Researcher: The target is a Single Cache domain-containing protein, or possibly one domain of it: MRRTLLLATGLLLAAHTAIASEYATAKDAEAMVTKAISAIKANKQATYDEITAKDPKWVDRDLYPVVYDLQGKVLAHGQNAKQVGKDLIDMKDPDGKLFVKERVDLAQSKGKFWQDYKFTDPVTKKVLPKQMYCEKLEDTVVCAGIYKR

The starting design is a 73-residue minibinder: MNELQKEYLRFLKEAFPDEKKQEYFFEKMLAAGDMDAILAIGREISRLAPGNKPAAAAWNVLIAYIMEKDEKQ

This is the structural model for those sequences.
């Protein structure tokens, strides 16, 4: 009879766990980029491969990293492997902004930045405002983005 | 039609009054099997309707479309 009392105590501790937000935040995006840069410095190609394979450590709800070279070619993509190796420099957002070109230009001029643009949200299927946090790393730019929901 | 196909067609109708162009670009999306095909469609749309916001939005939907197609495999 006394051996069953220990199991009830464990349930009470679980009730105080904070509920995680459904969507990633700006701080999550900054942390993801910092983590990705550290991993890329340690082993560049292995990290690109992990990101593109959607390894669970690189996917956080709607947040994932993307890496570009400074010519707008995708080197790693945490959601869509089919983009890897493609030059997106001429791609426009729904307002006509050359957002990939702007991204690589900002990487060269600022090094670390937030970029506002619009994109089709894969969750809602609607055009939504998006914010991309990016940092330049050598001849690349490492980014992670959140939708303004 | 799925939601991304509906959004793409809506933007095509806003960008191109000519129904034959709407049909042409819609059928090309259905036939597209890879990212190179998707990018070719988007670049053609952009060339034919430069500065047109619905045309830019249609291209953006195509990128989401191929990503969703990849995720369902």

Where do they meet?

Modeller: Mainly along binder helices 3 and 4. They face the target's loop-rich stretch from Q79 to G96 and its strand residues F119, T120, K125 and V127. Every residue I name up to position 73 is the binder's, and all higher numbers are the target's. The structures and outcomes are all computed, and nothing here is measured.

Researcher: What happens with R43H, K53Y and N60I? R43 salt-bridges target D90 and hydrogen-bonds to the D87 backbone, K53 touches D95, and N60 contacts P94 and F119 while hydrogen-bonding to T120.

Modeller: This variant ranks worse than the start. Y53 meets P94 and I60 lies against D93, P94 and F119, but H43 only grazes D90. Losing the salt bridge may outweigh the new packing.

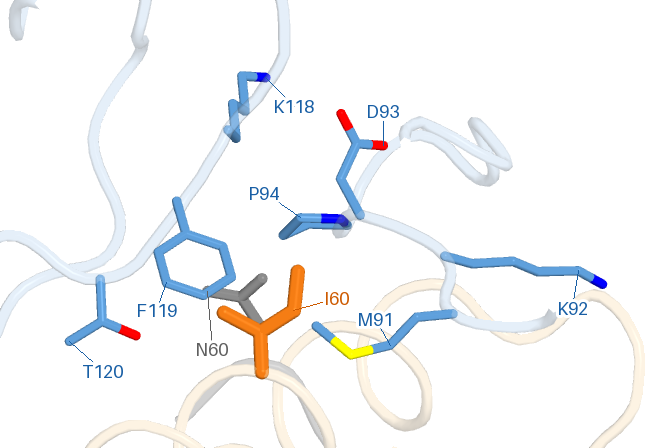
N60I near target P94, F119 and T120, with the old side chain gray, the new one orange and target residues blue. In every panel, a dashed line is a polar contact in that particular model; a bond that most other predictions lack is treated as absent in the text.

Researcher: And S46D, N60F and A64D? S46 hydrogen-bonds to K92, while N60 and A64 both touch T120.

Modeller: They come out ahead in the prediction, making this the running best. D46 forms a salt bridge with K92, F60 spreads across M91, D93, P94, F119 and V127, and D64 hydrogen-bonds to T120. Charge pairing and aromatic cover of a largely nonpolar patch could both help, but their shares can't be separated.

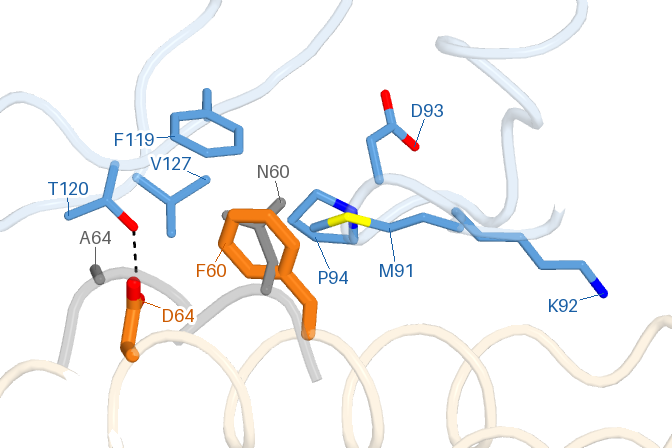
N60F and A64D with target M91, P94, F119, T120 and V127.

Researcher: Building on that, what about L39Y, A56V and E71L? L39 rests on K86 and L88, A56 touches K92, and E71 has no lasting target contact.

Modeller: The variant is a much poorer predicted binder, with no reliable placement on the target. Larger side chains at 39 or 56 might crowd the loop, but that is a guess.

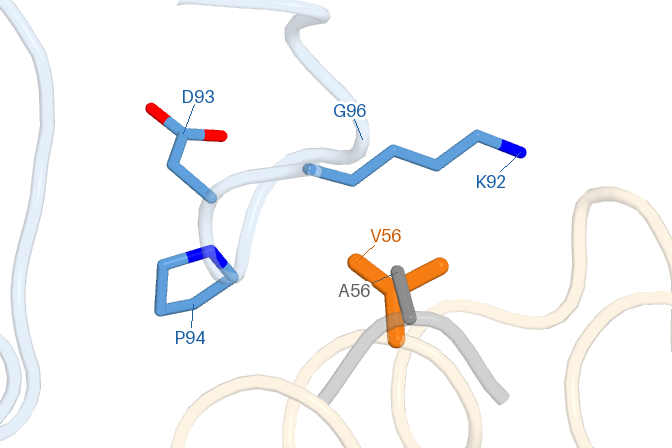
A56V beside target K92, D93, P94 and G96.

Researcher: Take W59N, F60W and D70F. W59 lies against D90 and M91, F60 covers the patch around P94 and F119, and D70 pairs with K82.

Modeller: The calculation strongly disfavors them, and the binding mode becomes uncertain. Removing both a ring at 59 and a charge at 70 could be costly, whatever W60 does.

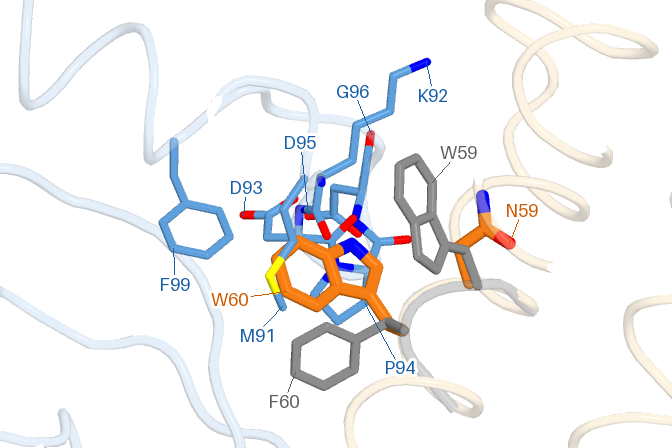
F60W and W59N overlaid on the earlier pose, near target M91, K92 and P94.

Researcher: What does R43I do alone, replacing the arginine that reaches D87 and D90?

Modeller: It ranks far worse. I43 makes no consistent target contact. This variant isolates the position, and the likely explanation is that isoleucine lacks the reach and positive charge to engage those aspartates.

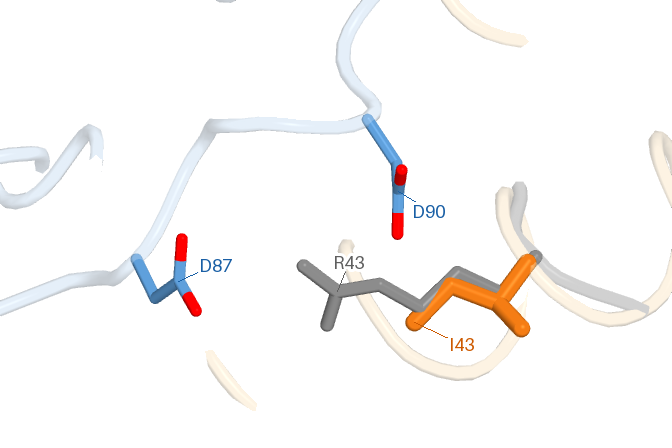
R43I with target D87 and D90.

Researcher: How about D36Y, D64L and E71W? D36 salt-bridges K86, D64 hydrogen-bonds to T120, and E71 has no regular partner on the target.

Modeller: By the model, this variant is much less likely to bind, and no dependable pose emerges. Replacing the aspartates with bulky neutral residues presumably sacrifices their polar contacts.

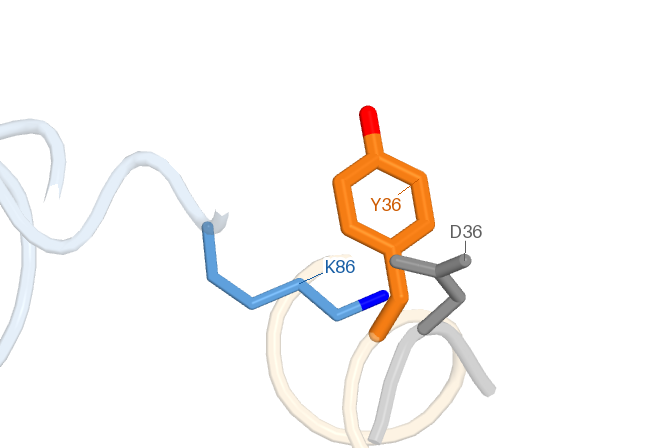
D36Y beside target K86.

Researcher: Consider M35E, W59N and M67Q. M35 touches K82 and K86, W59 touches D90 and M91, and M67 touches N80 and K82.

Modeller: These come out far behind in the prediction, without a trustworthy pose. Each makes a nonpolar side chain polar, probably giving up packing surface.

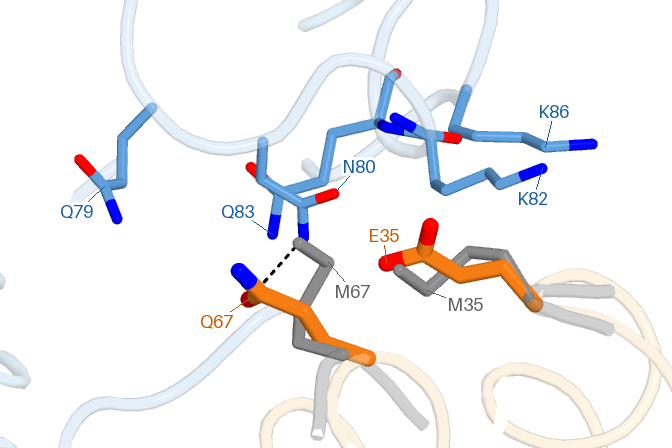
M35E and M67Q near target N80, K82, Q83 and K86.

Researcher: What of D46Q, W59Y and M67T? D46 pairs with K92, W59 leans on D90 and M91, and M67 on N80 and K82.

Modeller: That set ranks much worse. Q46 hydrogen-bonds to the backbone of D90 and K92, Y59 retains M91, and T67 hydrogen-bonds to N80. Those bonds apparently don't compensate for the lost salt bridge and reduced packing.

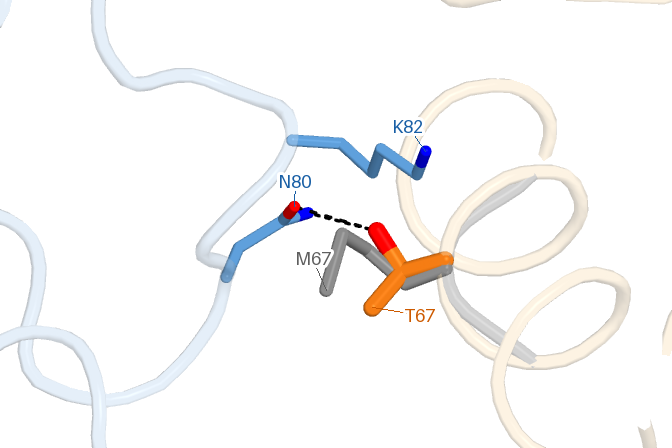
M67T near target N80 and K82, with the old binder overlaid on the new pose.

Researcher: And M35Y, D36S and F60W? M35 and D36 both contact K86, M35 also touches K82, and F60 sits on the P94 and F119 patch.

Modeller: The variant is heavily disfavored by the calculation, which cannot place it with confidence. Serine can't supply the charge that pairs with K86, and the larger rings may fit poorly.

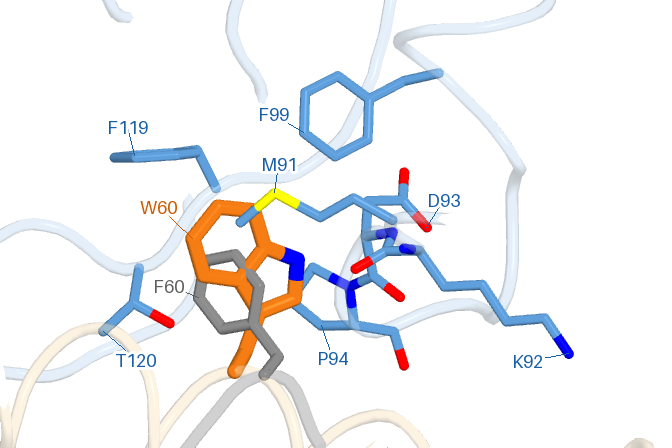
F60W with target M91, P94, F99 and F119.

Researcher: Next come R43H, A57L and I63L. R43 engages D87 and D90, A57 brushes P94, and I63 rests on M91.

Modeller: They give a far poorer predicted binder. L57 packs against P94 and L63 keeps M91, but H43 hardly reaches D90, and F60 loses M91. Given R43I, the missing arginine is the leading suspect.

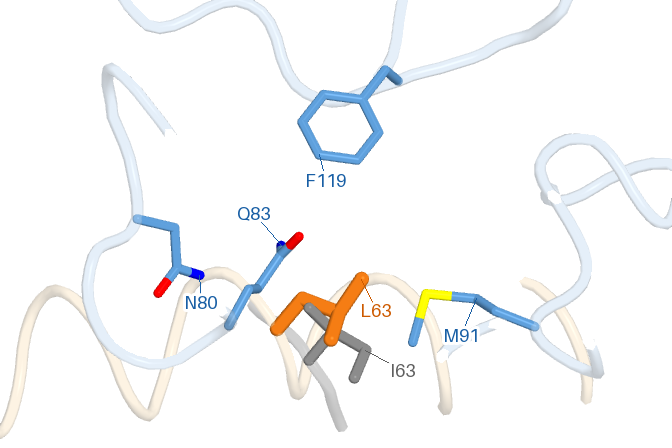
I63L among target N80, Q83, M91 and F119.

Researcher: What about A56Y, A57L and F60W, where A56 touches K92, A57 skims P94 and F60 spans M91, D93, P94, F119 and V127?

Modeller: This one comes out behind in the prediction. Y56 lies along K92, P94, D95 and G96, and L57 meets P94. W60 gains F99 and a hydrogen bond to the K92 backbone, but lets go of D93 and V127. Bulk can evidently be accommodated here, and the contacts don't clearly explain the drop.

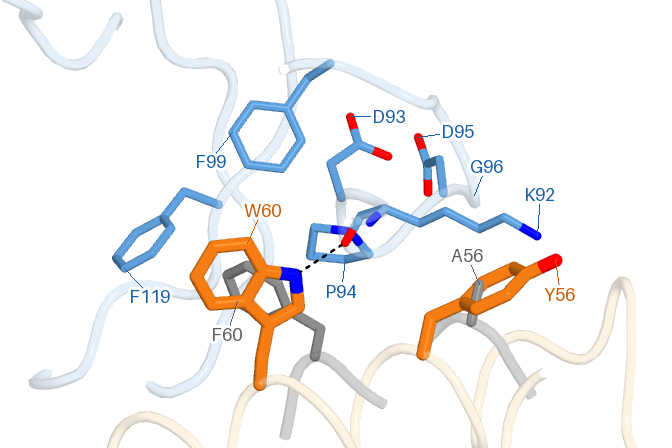
F60W and A56Y near target K92, P94, G96, F99 and F119.

Researcher: How do M35L, A56L and F60Y fare? M35 contacts K82 and K86, A56 contacts K92, and F60 occupies the P94 and F119 patch.

Modeller: The model makes this variant far less likely to bind. The substitutions look mild, yet the pose is unreliable, so no contacts can tell us why.

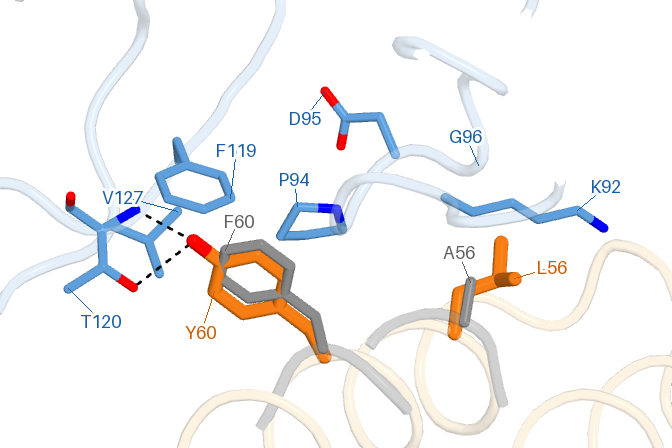
F60Y and A56L near target K92, P94, F119 and V127.

Researcher: Now R43Y, F60M and D64N. R43 holds D87 and D90, F60 covers P94, F119 and V127, and D64 bonds to T120.

Modeller: Together they rank far worse. M60 keeps much of the patch, though not V127, and N64 bonds to the T120 backbone. Y43 makes only glancing contact with the aspartates, again pointing to the lost arginine.

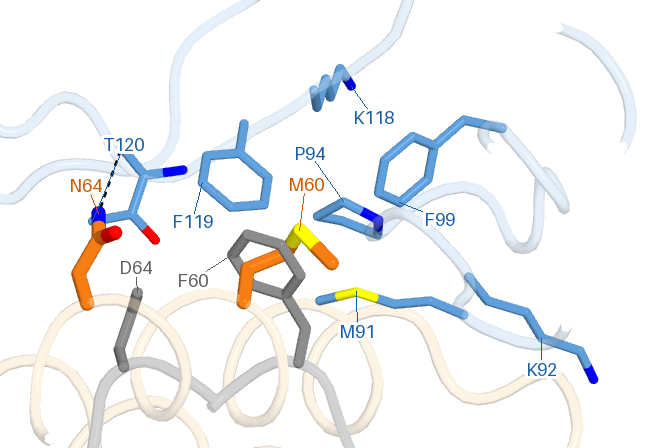
F60M and D64N with target M91, P94, F99, F119 and T120.

Researcher: And R43K, D64S and I66A? R43 salt-bridges D90, D64 bonds to T120, and I66 just brushes K82.

Modeller: The calculation disfavors them by a wide margin. S64 still bonds to T120, but neither K43 nor A66 stays in touch with the target. Positive charge alone may be insufficient at 43, since lysine lacks arginine's broad hydrogen-bonding tip.

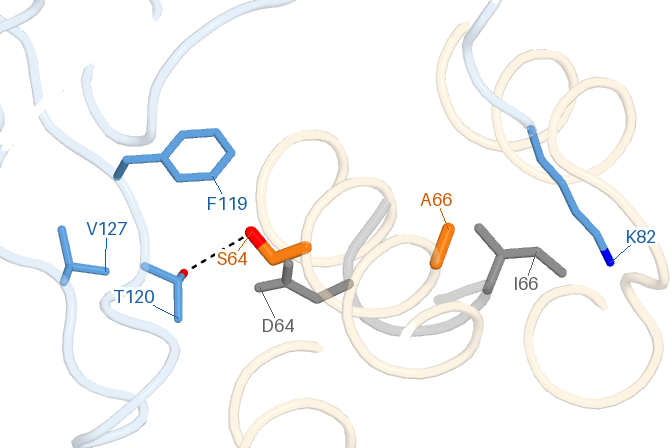
D64S and I66A with target K82, F119, T120 and V127.

Researcher: What follows from L39M, W59F and E71A? L39 touches K86 and L88, W59 touches D90 and M91, and E71 has no steady partner on the target.

Modeller: This is a better predicted binder and becomes the running best. The pose shifts: M39 reaches L88, D90 and M91, F59 meets D90 and K92, and A71 stays clear. Binder D34 also pairs with K86, and M35 gains L88 and M91. A flexible methionine and a smaller ring may let helix 3 settle against the loop, though neither is tested alone.

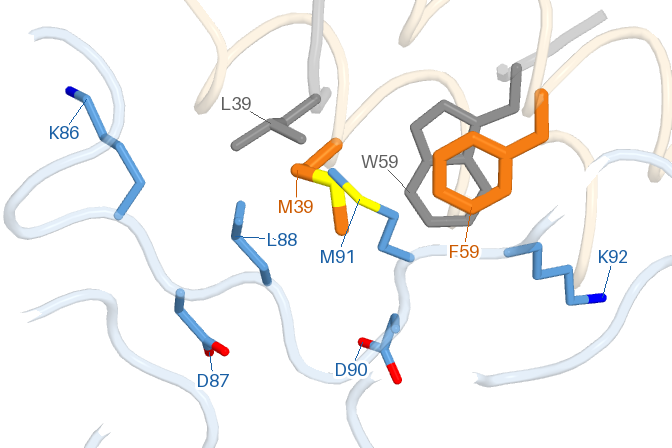
L39M and W59F with target K86, L88, D90, M91 and K92.

Researcher: From there, what about F59Y, F60M and I63L? F59 touches D90 and K92, F60 covers D93, P94, F119 and V127, and I63 touches M91 and F119.

Modeller: They fall far behind in the prediction. Y59 moves to M91, M60 trades V127 for F99, and L63 keeps its packing. The pose shifts again, and the D34 salt bridge and M35's hold on L88 and M91 disappear, which may account for the loss.

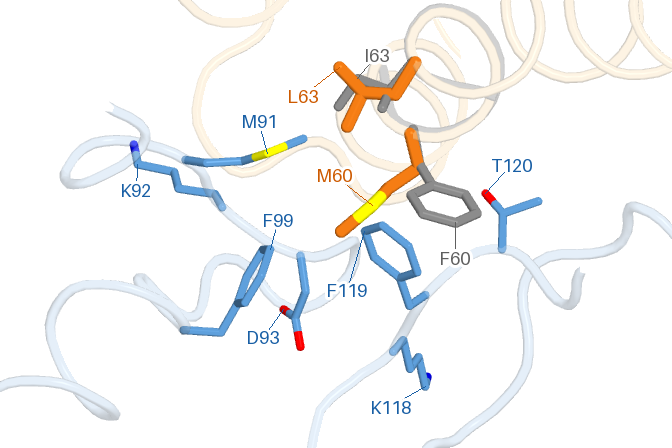
F60M and I63L near target M91, F99 and F119, with the old binder overlaid on the new pose.

Researcher: And I66Q alone? In the running best, I66 has no sustained contact with the target.

Modeller: It is favored by the calculation and carries forward. Q66 stays off the target too, although neighboring M67 gains Q83 and a backbone hydrogen bond to N80. A polar residue may suit this position better, but the effect looks indirect and its cause is unclear.

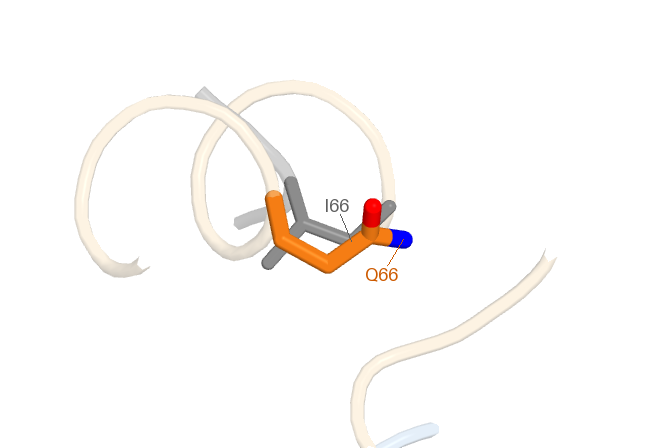
I66Q, with no target residue close enough to be drawn.

Researcher: What about M35Q, R43Y and D64A? M35 lies against Q83, K86 and M91, R43 salt-bridges D87 and D90, and D64 bonds to T120.

Modeller: The variant ranks much worse and has no convincing pose. Losing R43 could be enough, and the other mutations also remove a nonpolar side chain and a hydrogen-bond partner.

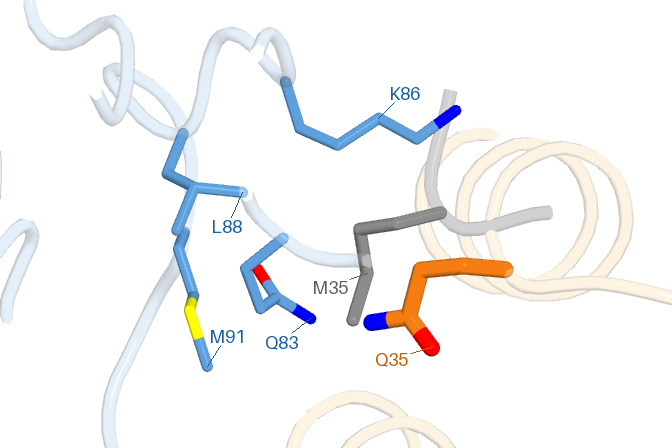
M35Q with target Q83, K86, L88 and M91.

Researcher: Which design is best overall?

Modeller: The one carrying L39M, S46D, W59F, N60F, A64D, I66Q and E71A. It ranks far better than the start, with a confidently predicted interface: MNELQKEYLRFLKEAFPDEKKQEYFFEKMLAAGDMDAIMAIGREIDRLAPGNKPAAAAFFVLIDYQMEKDAKQ

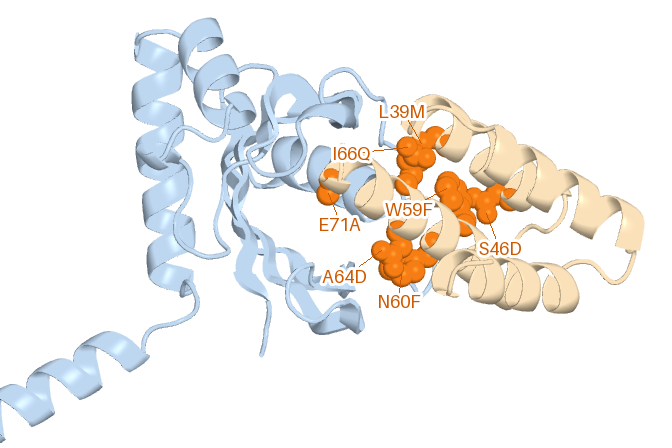
The final complex, with the target pale blue, the binder pale orange and side chains that differ from the start as orange spheres.

Researcher: So what does this target want from a binder?

Modeller: The predictions favor nonpolar packing bordered by matched charges. The clearest case is arginine at 43, facing target D87 and D90: every variant replacing it ranks worse, even the one with lysine. Acidic residues suit the target's lysines, with D34 and D36 at K86, D46 at K92, E68 at K125 and D70 near K82. D64 supplies a hydrogen bond to T120.

For packing, they favor methionines at 35 and 39 around M91, phenylalanine at 59 against K92, and phenylalanine at 60 over P94, F119 and V127. I63 and M67 also reach F119. Position 66, off the target, does better with glutamine than isoleucine.

The predictions argue against stripping those charges, putting polar residues at 35 or 67, using asparagine or tyrosine at 59, replacing F60, or enlarging A56 and A57 just to add contact. Apart from R43I and I66Q, though, the mutations come in groups, so these preferences are less certain for any single position.